Side-chain replacements in an antibody Fv against a Bacteroidota general stress protein

The starting design is an antibody Fv that sits on a mostly helical face of its target, a general stress protein from Bacteroidota. Every structure and outcome here is a computational prediction, and nothing comes from an assay.

Target sequence: MNSWKSVEEIEDFYTLLENSANKPQIIFKDSTTCGISAHAKYRLENGFEKIEGKADFNYLDLLTFRPISNLIAKELKVTHQSPQIIILKDKQVVYTSSHNAIDPAVIARHLS

Starting design: VH: EVTLKESGPALVKPTQTLTLTCTFSGFSLSTKGANGGWIRQPPGKALEWLANILYDGRKSYNPSLKNRLTISKDTSKNQVVLTMTNMDPVDTATYYCARLRDRAFDVWGQGTMVTVSS VL: DIQMTQSPSSLSASVGDRVTITCLASEDVLLLLAWYQQKPGKAPKLLIYAADNLESGVPSRFSGSGSGTDYTLTISSLQPEDFATYYCQQGKKFSFTFGGGTKVEIK

Computed backbone of the complex, before any changes:
């Protein structure tokens, strides 16, 4: 996921939240030992051209950074799922998807 | 291994400006996550947060003291600097610098005692 | 500012006891709650961050719990080296505040 910025500190989350006022922010929560997450990651990579340039892309390794994953769920009032996509505009959640529902074409429809 | 060390005067007269320097070792202040902060503790009393500076330059100050405090960093010297104006005997305390990570202070300096008296 | 009320202010306990220290925030701190240990003449040491995450190198007898406004530090089996003062700290707002401290004496 070369185009995605890693979320590795709590401040990274609050920065992307502020940036959502200027450009849509996508958070992908990845479970690096999970086959479902690997398939979601593959779909995102293969369909990246459908979303490229339309948002900032933020990657969270949720197993390594569990405290950040928990904070995101609490702050955004979104039930944690693994894997999970969250789209933010103006600090508001406009879309979430999880597991096999993660699809770049669907994501793209929420970025326009 | 990350270590922090405070330096500055041990004695300051009332009304003078205190300048404290925190030197980071084992960690570059230009690195993401290199956030610095200052906390003080009067003798026998609780900890009081003073200020933070984030790696990207954002600053935060204790609201009750913000007109007296300035925090800055010099990444070339790997230092974080705190300035506190108009010192008073009630400001007598041990002053700590610390690294801020995940909204907590994970590495602390040994502290430097600053006495404010005539 | 978020006020942090820590209780008890002091306690005495025996080696092997389970010790519980509480921290009450004046508003929801969203799990951004840290615990520190401070021994006399020493700088504070981080024990727990983000409510329940044990800092590297901290013994597993220390644990944190809680949510919202109510948080707890537990020492499951008190050891002689645990004689210290303990502080909570909220990190929700960049007007960080500490609790008043809990002094733990070992008898």
């Amino acid at each position: 996921m070369n185009s995605w910025k890693s979320v590795e500190e709590i401040e990274d989350f609050y920065t992307l939240l502020e940036n959502s006022a200027n450009k849509p922010q996508i958070i992908f929560k990845d479970s690096t030992t999970c086959g479902i997450s690997a398939h979601a990651k593959y779909r995102l990579e293969n369909g990246f051209e459908k979303i490229e340039g339309k948002a900032d892309f933020n990657y969270l390794d949720l197993l390594t950074f569990r405290p950040i994953s928990n904070l995101i769920a609490k702050e955004l009032k979104v039930t944690h799922q693994s894997p999970q996509i969250i789209i933010l505009k103006d600090k508001q959640v406009v879309y979430t998807s999880s597991h096999n529902a993660i699809d770049p074409a669907v994501i793209a429809r929420h970025l326009s | 291994e990350v270590t922090l060390k405070e330096s500055g005067p041990a004695l300051v007269k009332p009304t003078q400006t205190l300048t404290l320097t925190c030197t980071f070792s084992g960690f570059s202040l230009s690195t993401k996550g290199a956030n610095g902060g200052w906390i003080r503790q009067p003798p026998g009393k609780a900890l009081e947060w003073l200020a933070n500076i984030l790696y990207d330059g954002r600053k935060s100050y204790n609201p009750s003291l913000k007109n007296r405090l300035t925090i800055s960093k010099d990444t070339s010297k790997n230092q974080v600097v705190l300035t506190m104006t108009n010192m008073d005997p009630v400001d007598t305390a041990t002053y700590y610098c610390a690294r801020l990570r995940d909204r907590a202070f994970d590495v602390w300096g040994q502290g430097t005692m600053v006495t404010v008296s005539s | 500012d978020i006020q942090m009320t820590q209780s008890p202010s002091s306690l005495s306990a025996s080696v092997g006891d389970r010790v519980t220290i509480t921290c009450l925030a004046s508003e929801d701190v969203l799990l951004l709650l840290a615990w520190y240990q401070q021994k006399p003449g020493k700088a504070p040491k981080l024990l727990i961050y983000a409510a329940d995450n044990l800092e590297s190198g901290v013994p597993s007898r220390f644990s944190g719990s809680g949510s919202g406004t109510d948080y707890t530090l537990t020492i499951s089996s008190l050891q002689p080296e645990d004689f210290a003062t303990y502080y909570c700290q909220q990190g929700k707002k960049f007007s960080f505040t500490f609790g008043g401290g809990t002094k733990v004496e070992i008898k």

Numbering runs sequentially along each chain, with no antibody scheme applied. Heavy-chain Lys32 forms a salt bridge with target Asp12, heavy-chain Arg58 and Arg103 both pair with target Glu11, and heavy-chain Asp102 meets target Ile10. Heavy-chain Leu54 and light-chain Phe94 also rest against target Glu11. Light-chain Leu31, Leu32 and Asn53 between them cover target Ile10, Pro67, Leu71 and Lys74. Each round is compared with the incumbent, meaning the best design so far.

Round 1 is heavy-chain p.Arg58Gly in CDR-H2, predicted to make the Fv bind worse. The arginine supplies a salt bridge to target Glu11 and a hydrogen bond to target Thr15. Glycine has no side chain to offer either, which probably explains why the variant cannot be placed reliably. Arg58 stays.

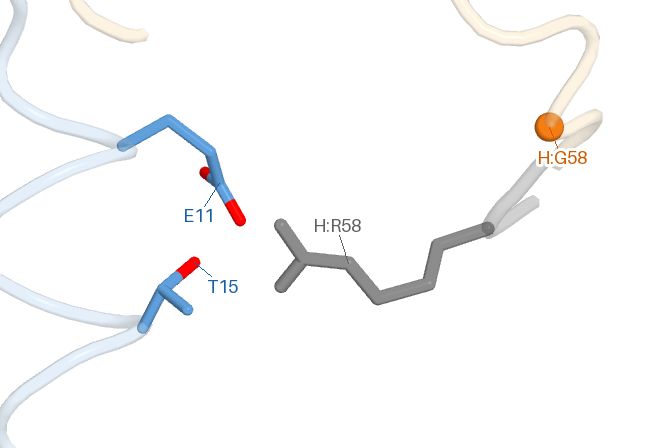
Heavy-chain p.Arg58Gly beside target Glu11 and Thr15, with the old side chain in gray, the new one in orange and target residues in blue. Dashes in these pictures mark polar contacts in a single prediction; the description keeps to bonds found in a majority of the models.

In round 2, with the incumbent as baseline, heavy-chain p.Lys32Arg in CDR-H1 leaves predicted affinity about level. Both side chains pair with target Asp12, and arginine adds a hydrogen bond to the backbone of target Ser6. Either positive residue seems to serve, and the extra bond brings no clear benefit, so lysine is kept.

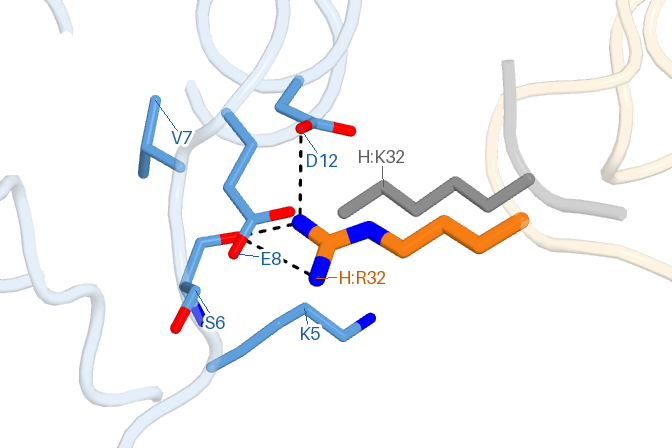
Heavy-chain p.Lys32Arg with target Ser6, Glu8, Asp12 and their neighbors.

Round 3 brings heavy-chain p.Asp102Lys in CDR-H3, and the Fv is expected to bind less readily. Aspartate lies against target Ile10 and hydrogen-bonds to its backbone, whereas the lysine variant has no dependable docking geometry. A carboxylate can accept a bond from a backbone NH and lysine cannot, which may be the problem. The incumbent holds.

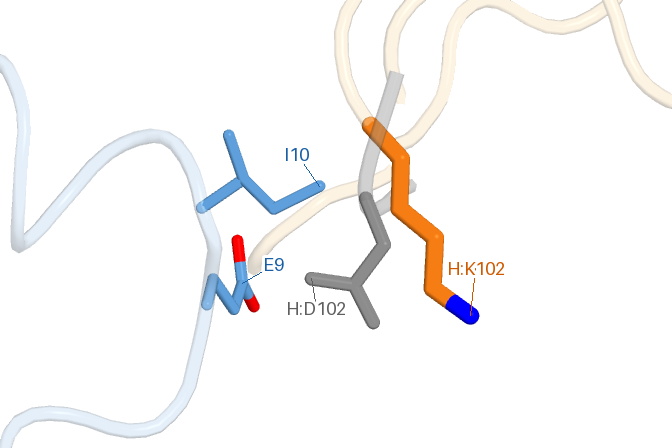
Heavy-chain p.Asp102Lys with target Glu9 and Ile10.

Round 4 tries heavy-chain p.Asp102Arg: a probable impairment of modelled binding. Aspartate's contacts with target Ile10 again give way to an uncertain placement. Arginine is also a long hydrogen-bond donor, and it appears that nearby target acids are not enough to make a positive charge welcome here. It is dropped.

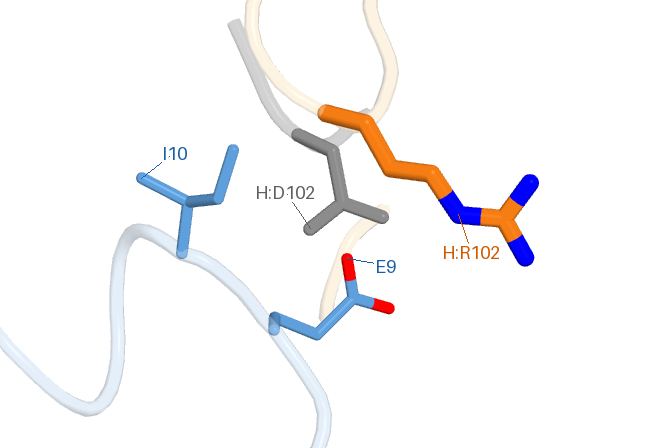
Heavy-chain p.Asp102Arg with target Glu9 and Ile10.

Round 5, light-chain p.Leu32Met in CDR-L1, makes the Fv a worse binder in the prediction. Leucine nestles against target Ile10 and Leu71, and with methionine no convincing complex emerges. Both are hydrophobic, so I suspect shape: branched leucine may fill this spot better than a flexible, unbranched chain. Leucine remains.

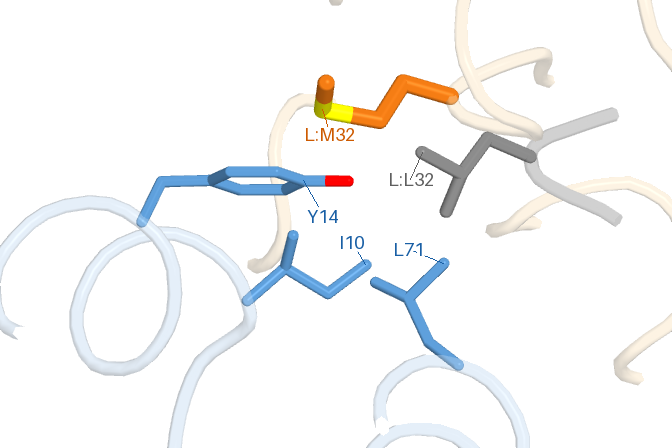
Light-chain p.Leu32Met with target Ile10, Tyr14 and Leu71.

In round 6, light-chain p.Phe94Lys in CDR-L3 lowers computed affinity relative to the incumbent. The phenyl ring leans on target Glu11. Lysine could in principle pair with that glutamate, but the variant settles into no trustworthy arrangement. The ring's broad packing surface is probably worth more than another charge, and it stays.

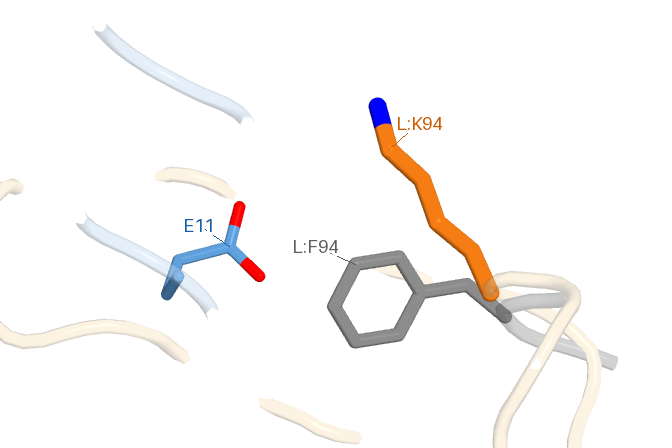
Light-chain p.Phe94Lys near target Glu11, with the variant laid onto the earlier design's pose.

Round 7 puts heavy-chain p.Arg103Pro into CDR-H3, and the Fv is predicted to bind less readily. Arginine both pairs with target Glu11 and lies against target Tyr14, while the proline variant's position is unresolved. Proline removes charge and reach and also constrains the backbone, any of which could contribute. The replacement is rejected.

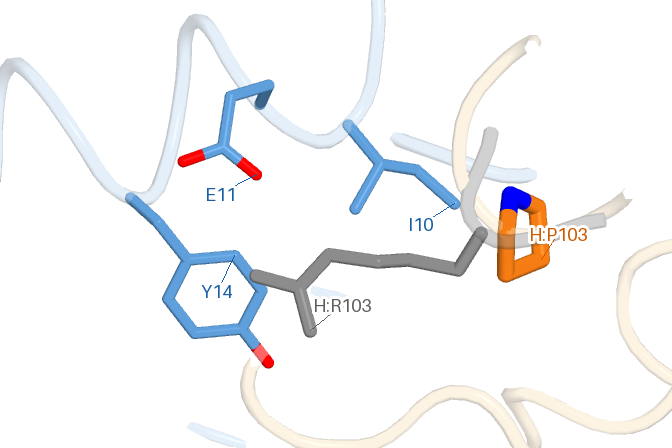
Heavy-chain p.Arg103Pro near target Ile10, Glu11 and Tyr14, with the variant laid onto the earlier design's pose.

Round 8 is heavy-chain p.Asp102Gly: a likely setback for computed binding. The side chain that meets target Ile10 is gone, and no reliable binding mode takes over. Since tiny, neutral glycine loses just as lysine and arginine do, the simplest shared explanation is the loss of aspartate's own interactions. Aspartate is retained.

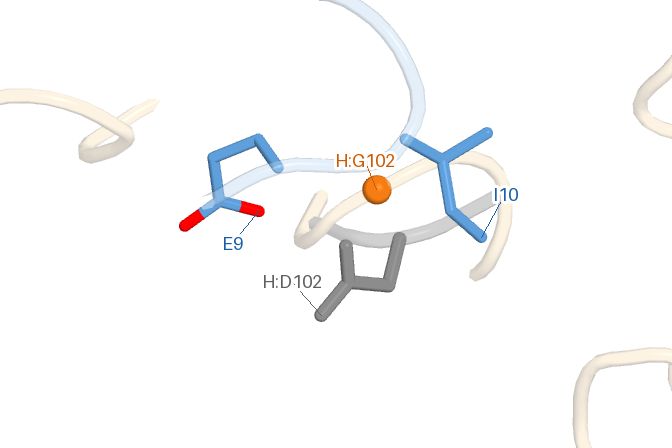
Heavy-chain p.Asp102Gly with target Glu9 and Ile10.

Round 9, light-chain p.Tyr49Val in the framework, makes modelled binding worse. The tyrosine has no consistent contact with the target and the valine variant docks ambiguously, so contacts do not explain this one. The ring may support the neighboring loops. The starting design is still the incumbent.

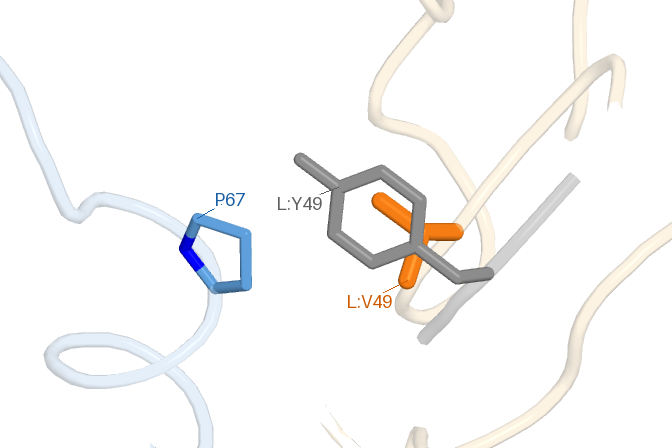
Light-chain p.Tyr49Val with target Pro67.

In round 10, heavy-chain p.Asn35His in CDR-H1 raises predicted affinity far above the incumbent's. Asparagine only grazes target Glu9, whereas histidine hydrogen-bonds to it. Heavy-chain Asp102 now also presses against that glutamate, bringing two negative charges close together. Histidine's slightly longer reach plausibly yields a bond that outweighs this repulsion. This variant becomes the incumbent.

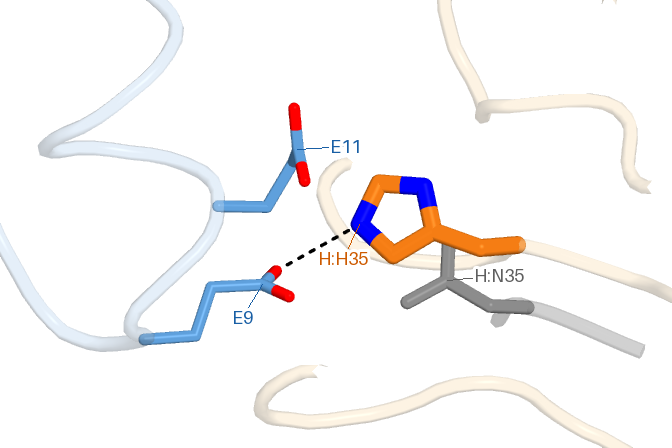
Heavy-chain p.Asn35His with target Glu9 and Glu11.

Round 11 adds heavy-chain p.Arg101Tyr in CDR-H3, and the Fv is expected to bind far less readily. Arginine merely brushes target Glu8 and Glu9, yet with tyrosine the complex loses its definition. Direct contacts hardly account for so large a drop. Charge acts at a distance, though, and arginine may offset the cluster formed by those glutamates and heavy-chain Asp102. Arg101 stays.

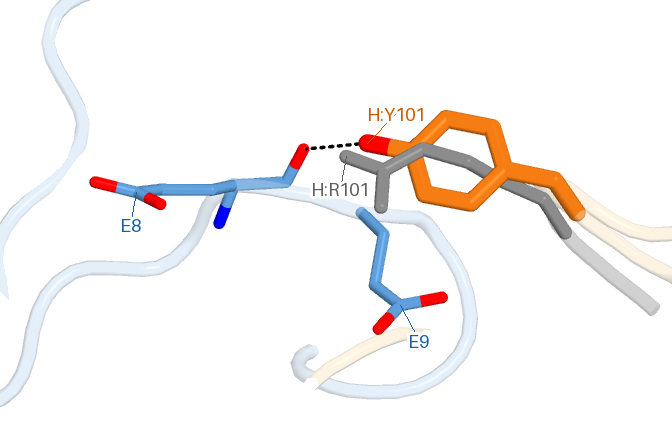
Heavy-chain p.Arg101Tyr with target Glu8 and Glu9.

Round 12 applies light-chain p.Leu32Met to the current incumbent: a large predicted impairment. In this background leucine touches target Tyr14 as well as Ile10 and Leu71, and methionine again leaves the placement in doubt. Heavy-chain His35 does not rescue the replacement, which supports a local preference for leucine's shape. The incumbent is unchanged.

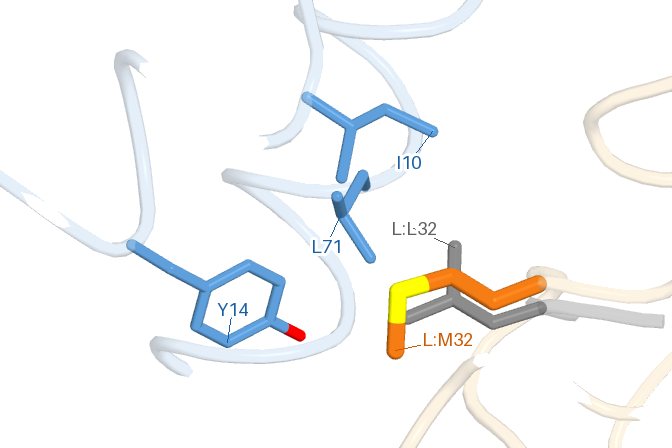
Light-chain p.Leu32Met with target Ile10, Tyr14 and Leu71.

Round 13, light-chain p.Lys93Gly in CDR-L3, is computed to make the Fv bind better. Lysine has no lasting target contact, while glycine hydrogen-bonds through its backbone to target Tyr14. The whole pose shifts too. Heavy-chain Lys32 trades target Asp12 for Glu8, heavy-chain Arg58 picks up target Asp12, and heavy-chain Arg103 gains packing against target Ile10. Heavy-chain Asp102 leaves target Glu9, ending that like-charge encounter.

Glycine's backbone freedom may let the Fv settle more comfortably, although the new bond cannot be separated from the wider rearrangement. The replacement is carried forward with heavy-chain His35.

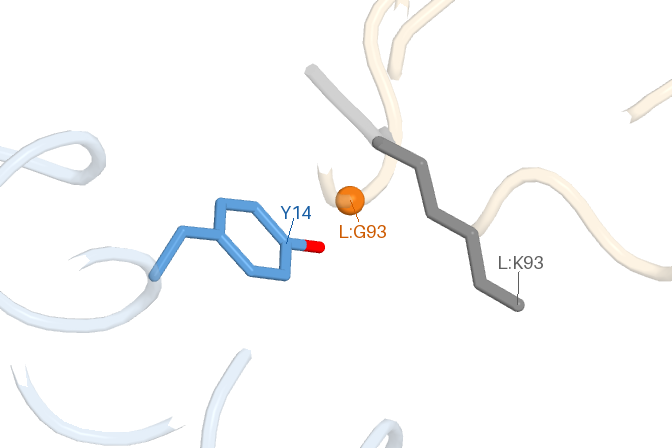
Light-chain p.Lys93Gly near target Tyr14, with the old binder laid onto the new pose.

In round 14, light-chain p.Lys92Arg in CDR-L3 lifts predicted affinity above the incumbent's. Lysine only skims target Tyr14 and Glu75, but arginine forms a salt bridge with Glu75, probably because its longer, forked side chain closes the gap. Compare round 2, where the same exchange changes little and lysine already has its salt bridge. Arg92 joins the incumbent.

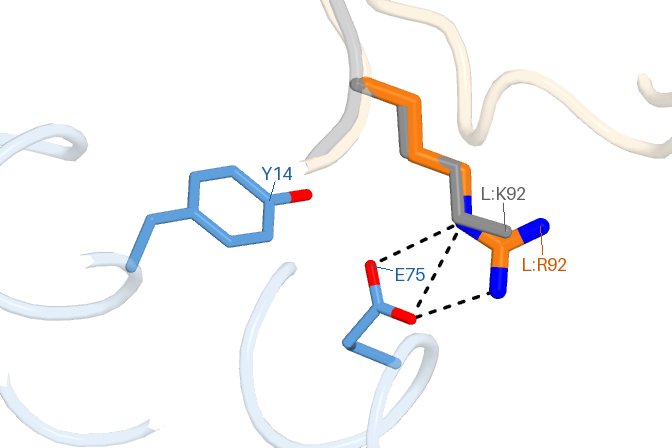
Light-chain p.Lys92Arg with target Tyr14 and Glu75.

Round 15 introduces heavy-chain p.Asp56Ser in CDR-H2, and the Fv is expected to bind much as before. Neither residue keeps a hold on the target. Elsewhere, heavy-chain His35 gains packing against target Glu11, and heavy-chain Arg58 swaps its salt bridge from target Asp12 to Glu18. That looks like an even trade, and the incumbent keeps aspartate.

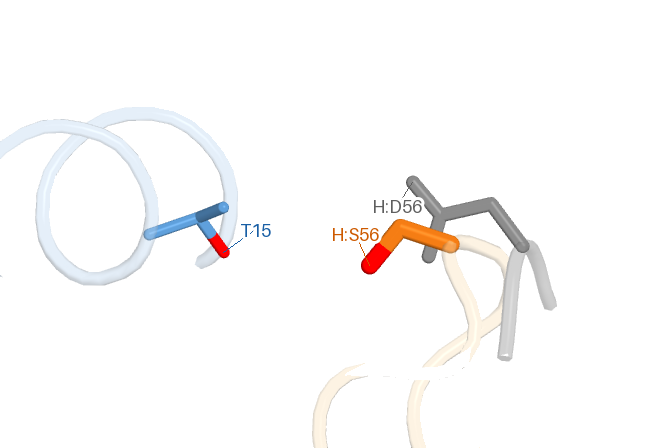
Heavy-chain p.Asp56Ser near target Thr15, with the old binder laid onto the new pose.

Round 16 is heavy-chain p.His35Arg: a probable loss in modelled binding. Histidine rests against target Glu9 and hydrogen-bonds to it. Arginine forms salt bridges with target Glu9 and Glu11 and lies along the latter, while heavy-chain Leu100 loses its own contact with Glu11. Crowding, or the cost of stripping water from a charged group, may outweigh the new ion pairs. Histidine stays, apparently suiting the space better than either shorter asparagine or longer arginine.

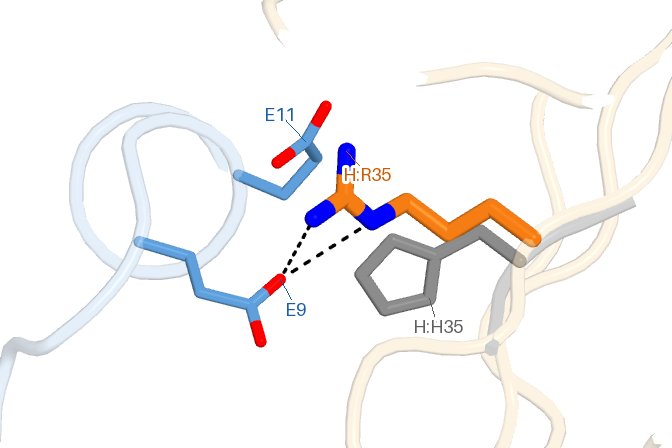
Heavy-chain p.His35Arg with target Glu9 and Glu11.

Round 17, light-chain p.Leu32Trp, makes predicted binding far worse. In the incumbent, leucine sits against target Tyr14 and Leu71. Tryptophan keeps Leu71 but touches Ile10 in place of Tyr14, and heavy-chain Leu100 comes away from target Glu11. The bulky ring may disturb the fit across both chains. As with methionine, hydrophobicity alone seems insufficient, and leucine is kept.

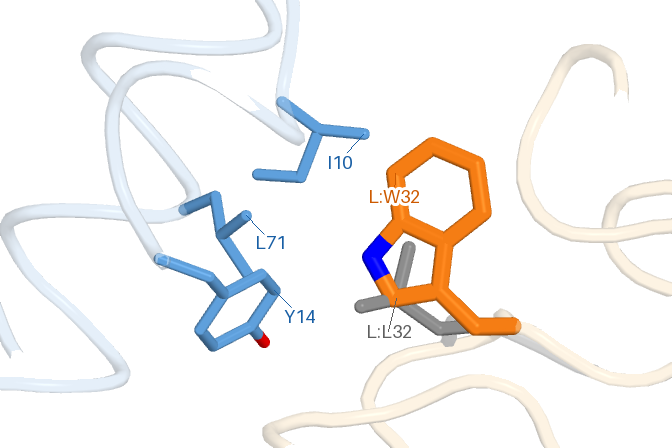
Light-chain p.Leu32Trp with target Ile10, Tyr14 and Leu71.

The best design overall is heavy-chain p.Asn35His + light-chain p.Lys92Arg + light-chain p.Lys93Gly. It is predicted to bind far better than the start, and its interface is modelled with confidence.

Final design: VH: EVTLKESGPALVKPTQTLTLTCTFSGFSLSTKGAHGGWIRQPPGKALEWLANILYDGRKSYNPSLKNRLTISKDTSKNQVVLTMTNMDPVDTATYYCARLRDRAFDVWGQGTMVTVSS VL: DIQMTQSPSSLSASVGDRVTITCLASEDVLLLLAWYQQKPGKAPKLLIYAADNLESGVPSRFSGSGSGTDYTLTISSLQPEDFATYYCQQGRGFSFTFGGGTKVEIK

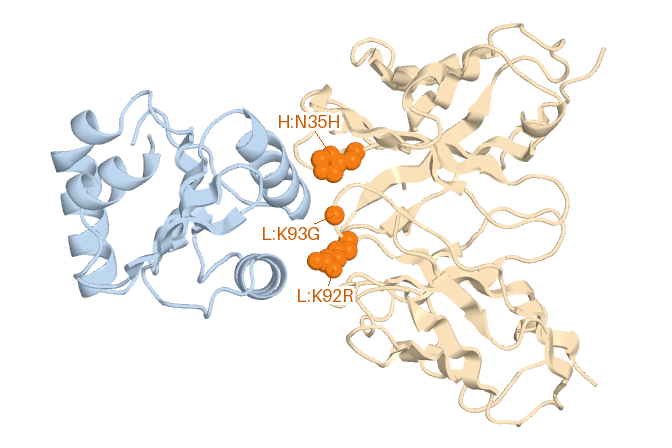
The whole final complex, with the target in pale blue, the binder in pale orange and the side chains that differ from the start as orange spheres.

For this target, the predictions favor a heavy chain that meets the acidic run from Glu8 to Asp12 with well-placed positive charges and hydrogen-bond donors. Heavy-chain Lys32, Arg58 and Arg103 pair with target Glu8, Asp12 and Glu11 respectively, and a medium-sized histidine at heavy-chain position 35 reaches target Glu9. Heavy-chain Leu54 and Leu100 supply packing around target Glu11.

From the light chain they favor closely fitted hydrophobic side chains. Light-chain Leu30 covers target Leu71, Lys74 and Glu75, light-chain Leu32 fits against target Tyr14 and Leu71, and light-chain Phe94 ends up among target Tyr14, Leu17, Glu18 and Lys91. Alongside these, light-chain position 92 does better with an arginine that reaches target Glu75, and position 93 with a glycine whose backbone bonds to target Tyr14.

The predictions argue against adding positive charge simply because the target is acidic, as heavy-chain positions 35 and 102 and light-chain position 94 show. They also disfavor a floppier or bulkier residue at light-chain position 32, and removal of the salt-bridging heavy-chain arginines. Heavy-chain Arg101 and Asp102 and light-chain Tyr49 are best left alone: none is a main contact in the final complex, yet every replacement tried there lowers predicted binding.